The binding site on this DUF3775 domain-containing protein from Bacillus poses a problem of mixed chemistry. Its helices and loops place aromatic and aliphatic side chains among acidic and basic ones, so a binder has to cover nonpolar surface while accommodating charged groups that are costly to strip of water. Here a 63-residue minibinder is altered one swap at a time, and each variant is made from, and compared with, the best design so far. All structures and outcomes are computed predictions, and none is measured in the laboratory.

Target sequence: MTITIYSLLDDKLPLIKNVIMISEEREKSTQDYKEKEVELYRLLGRIEFEDLKTIQTIMYIGRELNGDVYNSALDSFMSMRNSLGDNPNNKDDDAYFIATKRPLHKYLKNGLVRLGFWNSNKISKTE

Starting binder sequence: MTFEEAFRIIVKDLDEDPKMGIKKIYNIGKESKEFRRYGIKYLKENMKTDYYEELYEKLKKLE

In silico complex, binder last:
């Protein structure tokens, strides 16, 4: 089996879309913001460590709004992932940090676009 | 993407949420000597705020 960005992330897309949805609902909320943030933190705290790191990696890739689609999405993903460390003792800190990031949904959508999931409307609509 | 490019993306946390940025980068610096040493060099050359200096001092202490 050849490892590609699609083979790496395909099983995780439902989770990533759920995180995007919750964080987007949080930013639209005037009264429920903190409740949505807690919901997001709880979700991130109970997923597998590597799933959390995947979300974190996509978030940082998407943070640079002026970036183009990468020539090698797999190489770029792995380079960022490896820079973020492997210590599971940091999981709760990382979950809290991701859960409180603003605007998390934009970073995640842009990260997917930069990795070759090229249409943020398509990601929204098809998921 | 290079290691240095990844660091420059991560370090923007110091501008957006300095306390969490310090904690995030310090936690990585504890486990990765290479990350820590590049971080020390970058912070010294790009000192912008007291938070940059705070993180610089924390990373130096891990040396």
């Amino acid at each position: 089996m050849t490892i590609t960005i699609y083979s790496l992330l395909d099983d995780k897309l439902p989770l990533i879309k759920n995180v995007i949805m919750i964080s987007e609902e949080r930013e639209k909320s005037t009264q429920d913001y903190k409740e949505k943030e807690v919901e997001l933190y709880r979700l991130l705290g109970r997923i597998e460590f590597e799933d959390l790191k995947t979300i974190q990696t996509i978030m940082y890739i998407g943070r640079e709004l002026n970036g183009d689609v990468y020539n090698s999405a797999l190489d770029s993903f792995m380079s960022m992932r490896n820079s973020l460390g492997d210590n599971p003792n940091n999981k709760d800190d990382d979950a809290y940090f991701i859960a409180t990031k603003r605007p998390l949904h934009k970073y995640l959508k842009n990260g997917l676009v930069r990795l070759g999931f090229w249409n943020s409307n398509k990601i929204s609509k098809t998921e | 993407m290079t290691f240095e490019e990844a660091f420059r993306i991560i370090v923007k946390d110091l501008d957006e949420d300095p306390k969490m940025g310090i904690k995030k980068i310090y936690n990585i610096g504890k486990e990765s000597k290479e990350f820590r040493r590049y971080g020390i060099k970058y912070l010294k050359e790009n000192m912008k705020t007291d938070y940059y200096e705070e993180l610089y001092e924390k990373l130096k202490k891990l040396e």

## Round 1: p.Met20Gln

With p.Met20Gln, in binder helix 2, the design ranks about the same, and the swap is not kept. Methionine lies against target Tyr96 and Phe97, whereas the more polar glutamine touches only Phe97. The contact with Tyr96 therefore seems to contribute little.

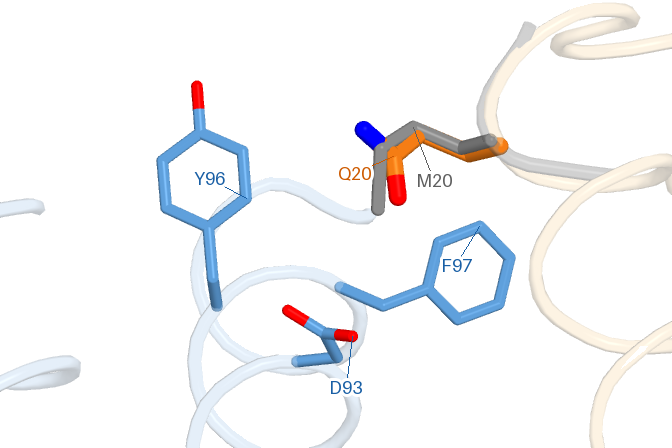
Binder p.Met20Gln, with the old side chain in gray, the new one in orange, and target Asp93, Tyr96 and Phe97 in blue. Here and below, any dashes link polar atoms that lie close in one sampled model; the text follows the consensus of the predictions, so the two can differ.

## Round 2: p.Asn27Arg

The helix 2 swap p.Asn27Arg scores below the starting design. Arginine retains the asparagine's contact with target Asn90 and adds a salt bridge to target Asp93. However, binder Lys23 stops packing against Asp93, and binder Glu31 loses target Gly85 and the Asp86 backbone. These losses may outweigh the new ion pair, and Asn27 stays.

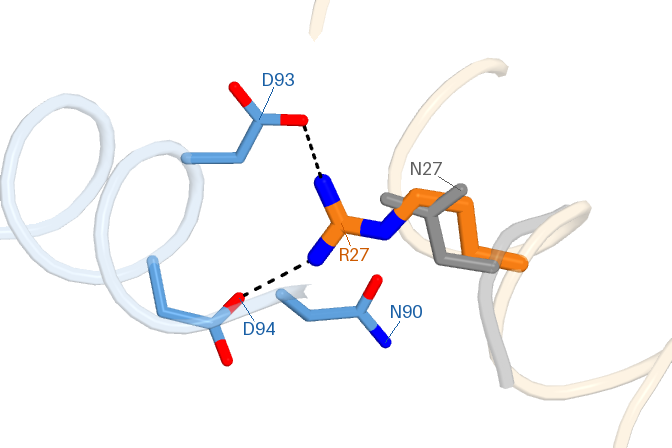
Binder p.Asn27Arg beside target Asn90, Asp93 and Asp94.

## Round 3: p.Glu16Gln

On making p.Glu16Gln in helix 1, the modelled interface deteriorates. Glutamate forms salt bridges with target Arg63 and Lys101 and a hydrogen bond with target Tyr107, while glutamine only grazes these residues. Because the side chains are similar in size, the missing negative charge is the likely cause.

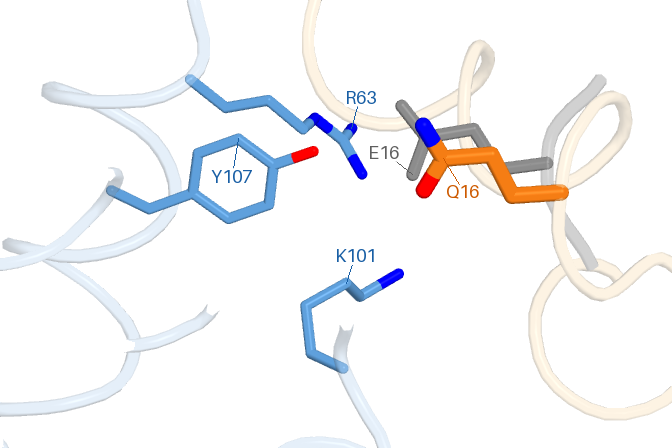
Binder p.Glu16Gln with target Arg63, Lys101 and Tyr107.

## Round 4: p.Lys23His

For p.Lys23His, in helix 2, predicted affinity is lower. Both residues rest against target Asp93, but the lysine's salt bridge gives way to a hydrogen bond. Histidine, shorter and mostly neutral, is probably a poorer partner for the carboxylate. New contacts from binder Lys24 to target Phe97 and binder Glu31 to target Asn87 do not compensate.

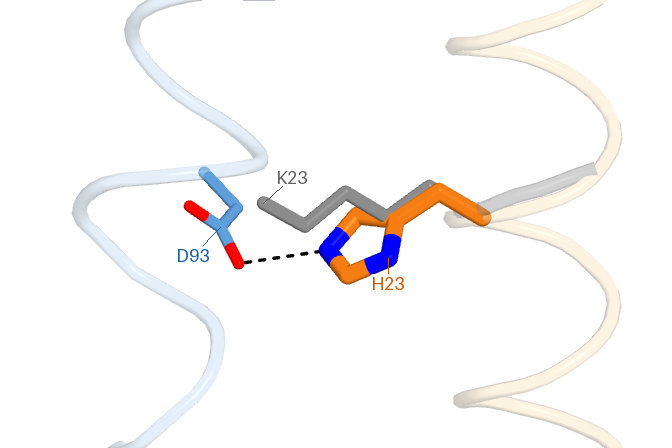
Binder p.Lys23His next to target Asp93.

## Round 5: p.Ala6Ile

The variant carrying p.Ala6Ile in helix 1 ranks higher and becomes the best design so far. Alanine reaches only target Met80, whereas isoleucine also covers Ser79 and Ser83 on the same target helix. The larger nonpolar side chain appears to fill spare room, with a net benefit even though binder Met1 loses target Met80 and binder Ile10 loses target Leu84.

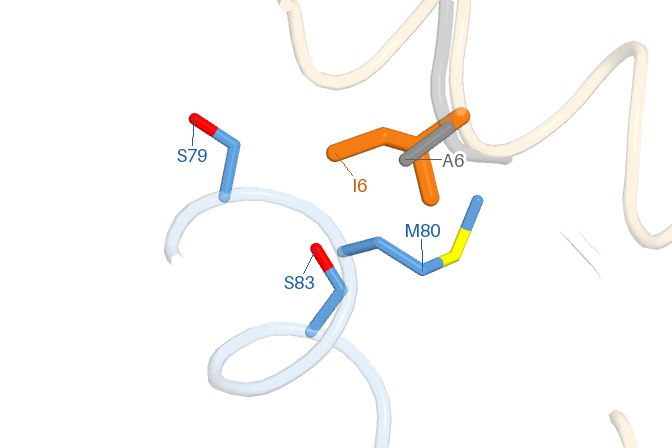
Binder p.Ala6Ile with target Ser79, Met80 and Ser83.

## Round 6: p.Lys24Arg

Introducing p.Lys24Arg in helix 2 gives a design that ranks lower. Like lysine, arginine forms a hydrogen bond to target Gln56 and a salt bridge to target Asp94, and sits near the like charge of target Lys53. Its packing shifts from target Tyr60 to Phe97. Giving up Tyr60 without relieving the repulsion may account for the result.

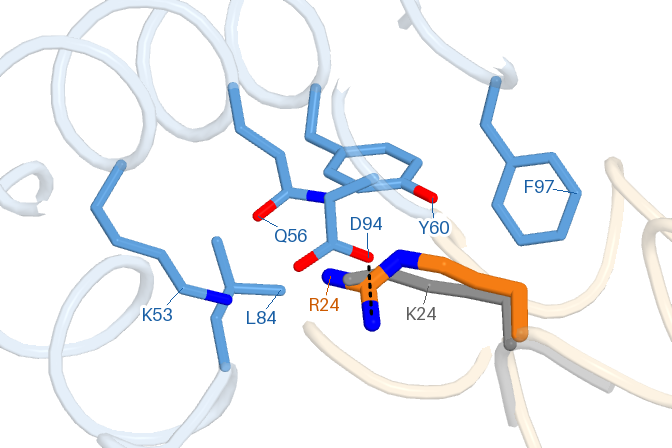
Binder p.Lys24Arg among target Lys53, Gln56, Tyr60, Leu84, Asp94 and Phe97.

## Round 7: p.Lys23Ala

The swap p.Lys23Ala scores below the best design so far. Lysine pairs with target Asp93, but alanine makes no lasting contact with the target. Binder Ile9, Asn27 and Glu31 also lose contacts with target Arg63, Asn90 and the Asp86 backbone, respectively. Together with the histidine variant, this suggests that a positive charge within reach of Asp93 matters.

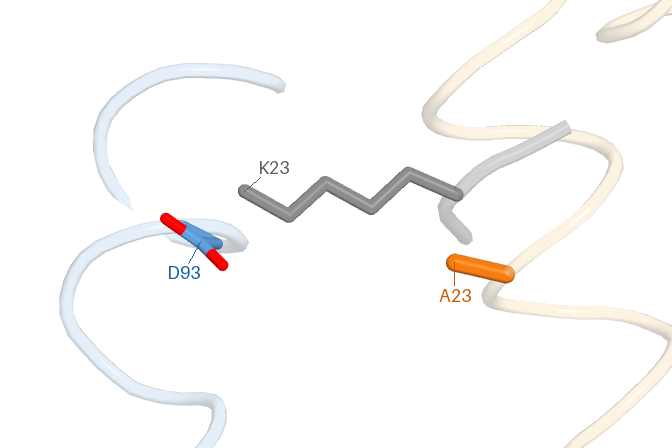
Binder p.Lys23Ala next to target Asp93.

## Round 8: p.Glu16Asn

With p.Glu16Asn, the design ranks far lower. The variant cannot be placed reliably on the target, so its contacts are unknown. Asparagine is neutral, like glutamine, and also shorter, so it plausibly lacks both the charge and the reach with which glutamate engages target Arg63, Lys101 and Tyr107.

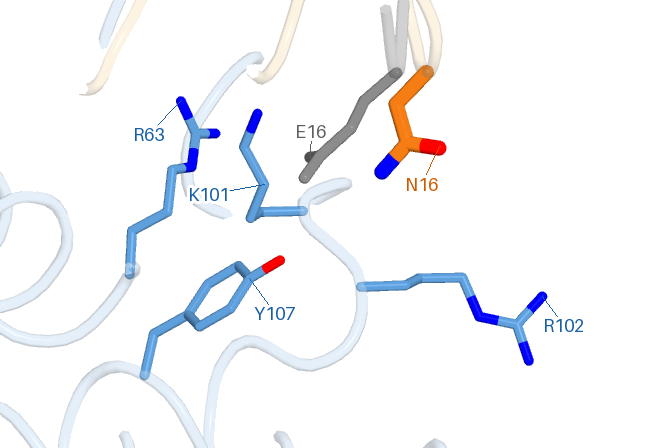
Binder p.Glu16Asn, overlaid on the earlier design's pose, with target Arg63, Lys101, Arg102 and Tyr107.

## Round 9: p.Asp17Gln

After p.Asp17Gln, in the loop between binder helices 1 and 2, the modelled interface improves, and the swap is carried forward with Ile6. Aspartate hardly reaches target Phe97. Glutamine lies against target Phe97 and Lys101 and forms hydrogen bonds with Thr100, Lys101 and the Phe97 backbone. Its extra length probably helps, as does an amide that can donate hydrogen bonds as well as accept them.

Elsewhere, binder Met1 trades target Tyr70 for Met80, and binder Met20 gains contact with target Tyr96. Binder Asn27 and Glu31 lose their respective links to target Asn90 and the Asp86 backbone.

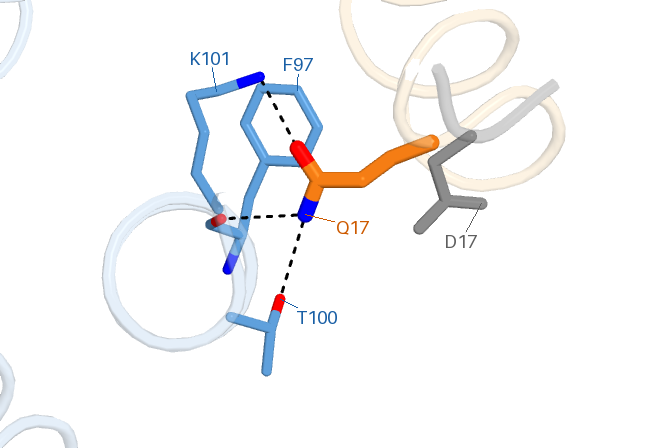
Binder p.Asp17Gln with target Phe97, Thr100 and Lys101.

## Round 10: p.Lys24Phe

Predicted affinity is higher with p.Lys24Phe, which joins Ile6 and Gln17 in the best design so far. At this stage the lysine touches target Phe97 and pairs with target Asp94, but remains close to target Lys53. Phenylalanine nestles among target Gln56, Tyr60, Leu84, Asp94 and Phe97. Filling this partly aromatic hollow and removing the repulsion seem to be worth more than the lost salt bridge.

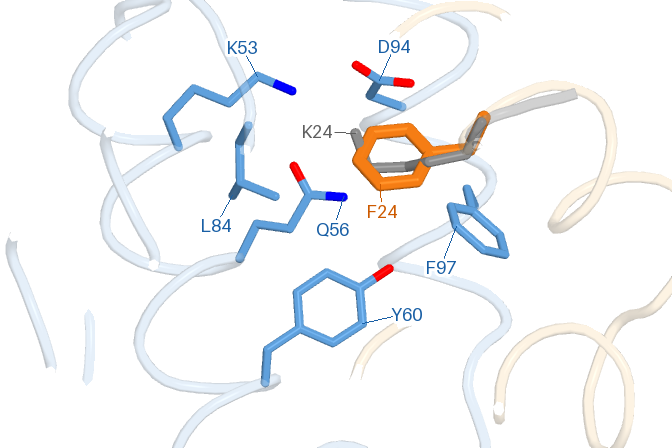
Binder p.Lys24Phe among target Lys53, Gln56, Tyr60, Leu84, Asp94 and Phe97.

## Round 11: p.Ile9Gln

The helix 1 swap p.Ile9Gln scores far below the best design so far. Isoleucine sits against target Tyr60, Arg63, Glu64 and Met80, with a backbone hydrogen bond to Arg63. No dependable binding mode emerges for the glutamine variant. A polar amide is presumably ill suited to a position enclosed by a ring, a methionine and the carbon stems of charged side chains.

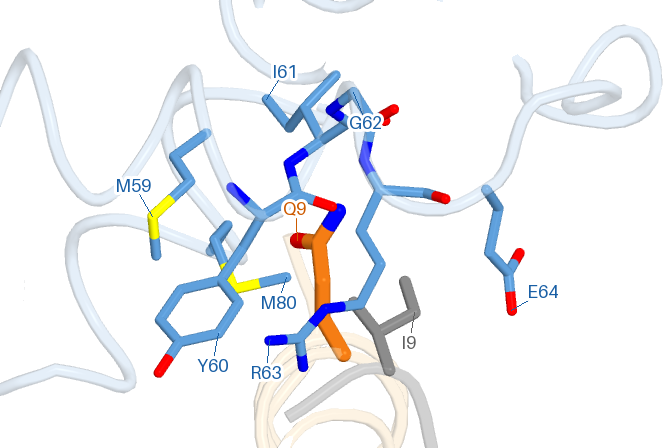
Binder p.Ile9Gln, overlaid on the earlier design's pose, with target residues including Tyr60, Arg63, Glu64 and Met80.

## Round 12: p.Phe24Leu

The p.Phe24Leu variant ranks lower, so Phe24 is retained. Leucine still meets target Tyr60 and Phe97 but no longer reaches Gln56, Leu84 or Asp94. Nonpolar character alone apparently does not match the coverage of the larger, flat ring.

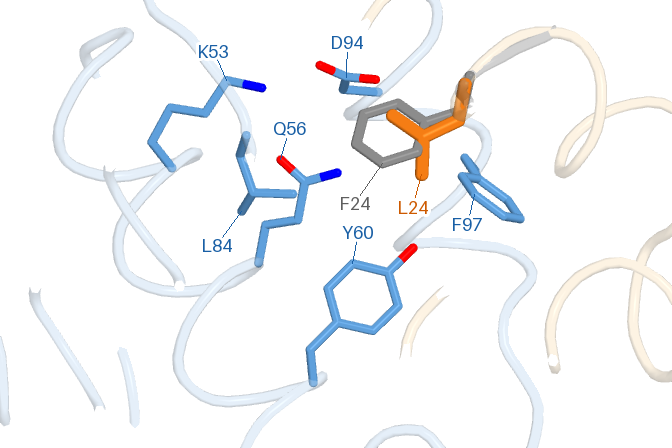
Binder p.Phe24Leu among target Lys53, Gln56, Tyr60, Leu84, Asp94 and Phe97.

## Round 13: p.Ile9Trp

With p.Ile9Trp, the modelled interface deteriorates sharply. The binder's placement becomes too uncertain to assign contacts. The indole may be too bulky for the space that isoleucine occupies between target Tyr60, Arg63, Glu64 and Met80. Read alongside the glutamine variant, this suggests that the position is sensitive to both size and polarity.

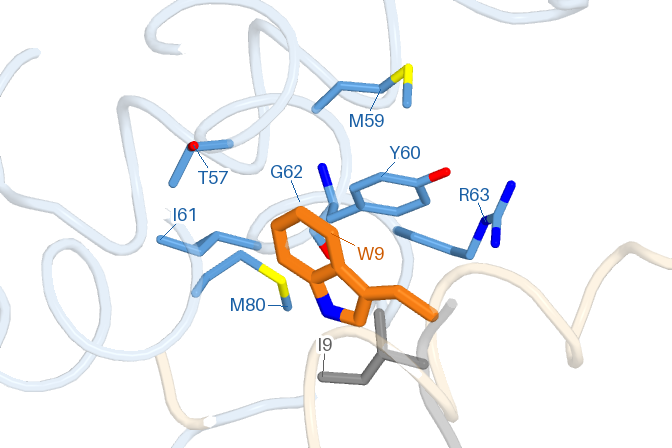
Binder p.Ile9Trp, overlaid on the earlier design's pose, with target residues including Tyr60, Arg63 and Met80.

## Round 14: p.Arg8Gln

The helix 1 swap p.Arg8Gln leaves predicted affinity essentially unchanged and is not adopted. Arginine merely brushes target Glu64, and glutamine has no persistent partner, consistent with a peripheral position. Binder Glu31 gains contacts with target Gly85 and the Asp86 backbone, while binder Ile10 loses target Met80.

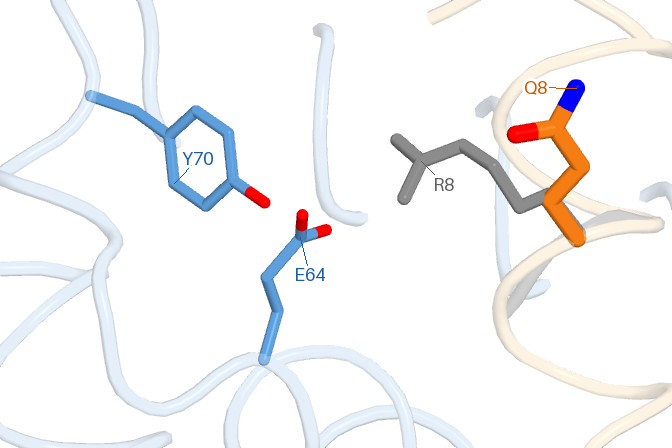
Binder p.Arg8Gln with target Glu64 and Tyr70.

## Round 15: p.Glu5Arg

The design with p.Glu5Arg in helix 1 scores about level with the best design so far, and Glu5 stays. Glutamate has no stable target contact. Arginine forms a salt bridge with target Glu64, but approaches the like charge of target Arg114, and binder Lys12 loses its own bridge to Glu64. Binder Glu31 again picks up target Gly85 and the Asp86 backbone. The gains and losses appear to cancel.

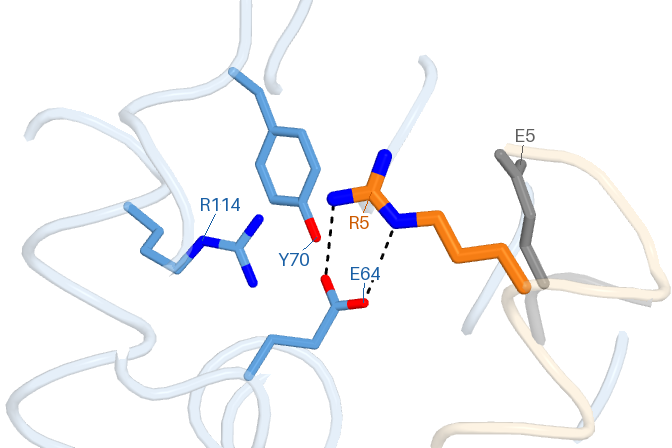
Binder p.Glu5Arg with target Glu64, Tyr70 and Arg114.

## Round 16: p.Asp13Asn

For p.Asp13Asn, in helix 1, predicted affinity is far lower. Aspartate forms salt bridges with target Arg63 and Lys101, hydrogen-bonds to target Tyr60, and rests against Tyr60 and Phe97. The asparagine variant yields no trustworthy arrangement of the complex. Since the swap nearly preserves shape, the carboxylate is probably what this position requires.

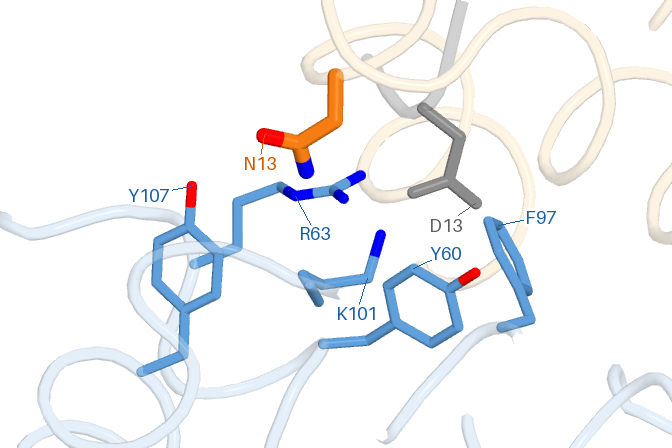
Binder p.Asp13Asn, overlaid on the earlier design's pose, with target Tyr60, Arg63, Phe97, Lys101 and Tyr107.

## The resulting design

The best design overall carries p.Ala6Ile/p.Asp17Gln/p.Lys24Phe. It ranks far higher than the start, and its interface is predicted with confidence.

Final binder sequence: MTFEEIFRIIVKDLDEQPKMGIKFIYNIGKESKEFRRYGIKYLKENMKTDYYEELYEKLKKLE

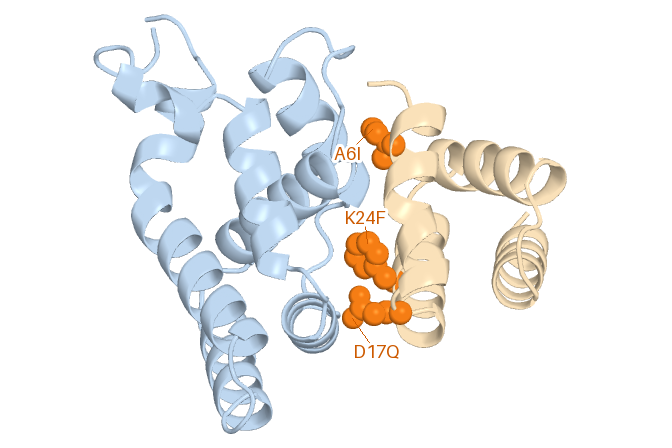
The whole final complex, with the target in pale blue, the binder in pale orange, and the side chains that differ from the start as orange spheres.

The predictions favor a binder that pairs specific charges around a closely fitted nonpolar patch. Aspartate at binder position 13 and glutamate at 16 engage target Arg63 and Lys101, and lysine at 23 meets target Asp93. Isoleucines at binder positions 6 and 9 cover target Met80 and its surroundings, alongside the untested binder Ile10. Position 24 does best with an aromatic ring among target Tyr60, Leu84 and Phe97, and position 17 with a glutamine amide that reaches target Phe97, Thr100 and Lys101.

The predictions disfavor neutral amides at binder positions 13 and 16, a polar or very bulky residue at 9, loss of the positive charge at 23, arginine at 27, and a basic or smaller aliphatic side chain in place of Phe24. Positions 5, 8 and 20 tolerate the swaps tried without benefiting from them. Added salt bridges at the rim bring no predicted gain here, so the favored course is to keep the central charge pairs and fill the space beside them.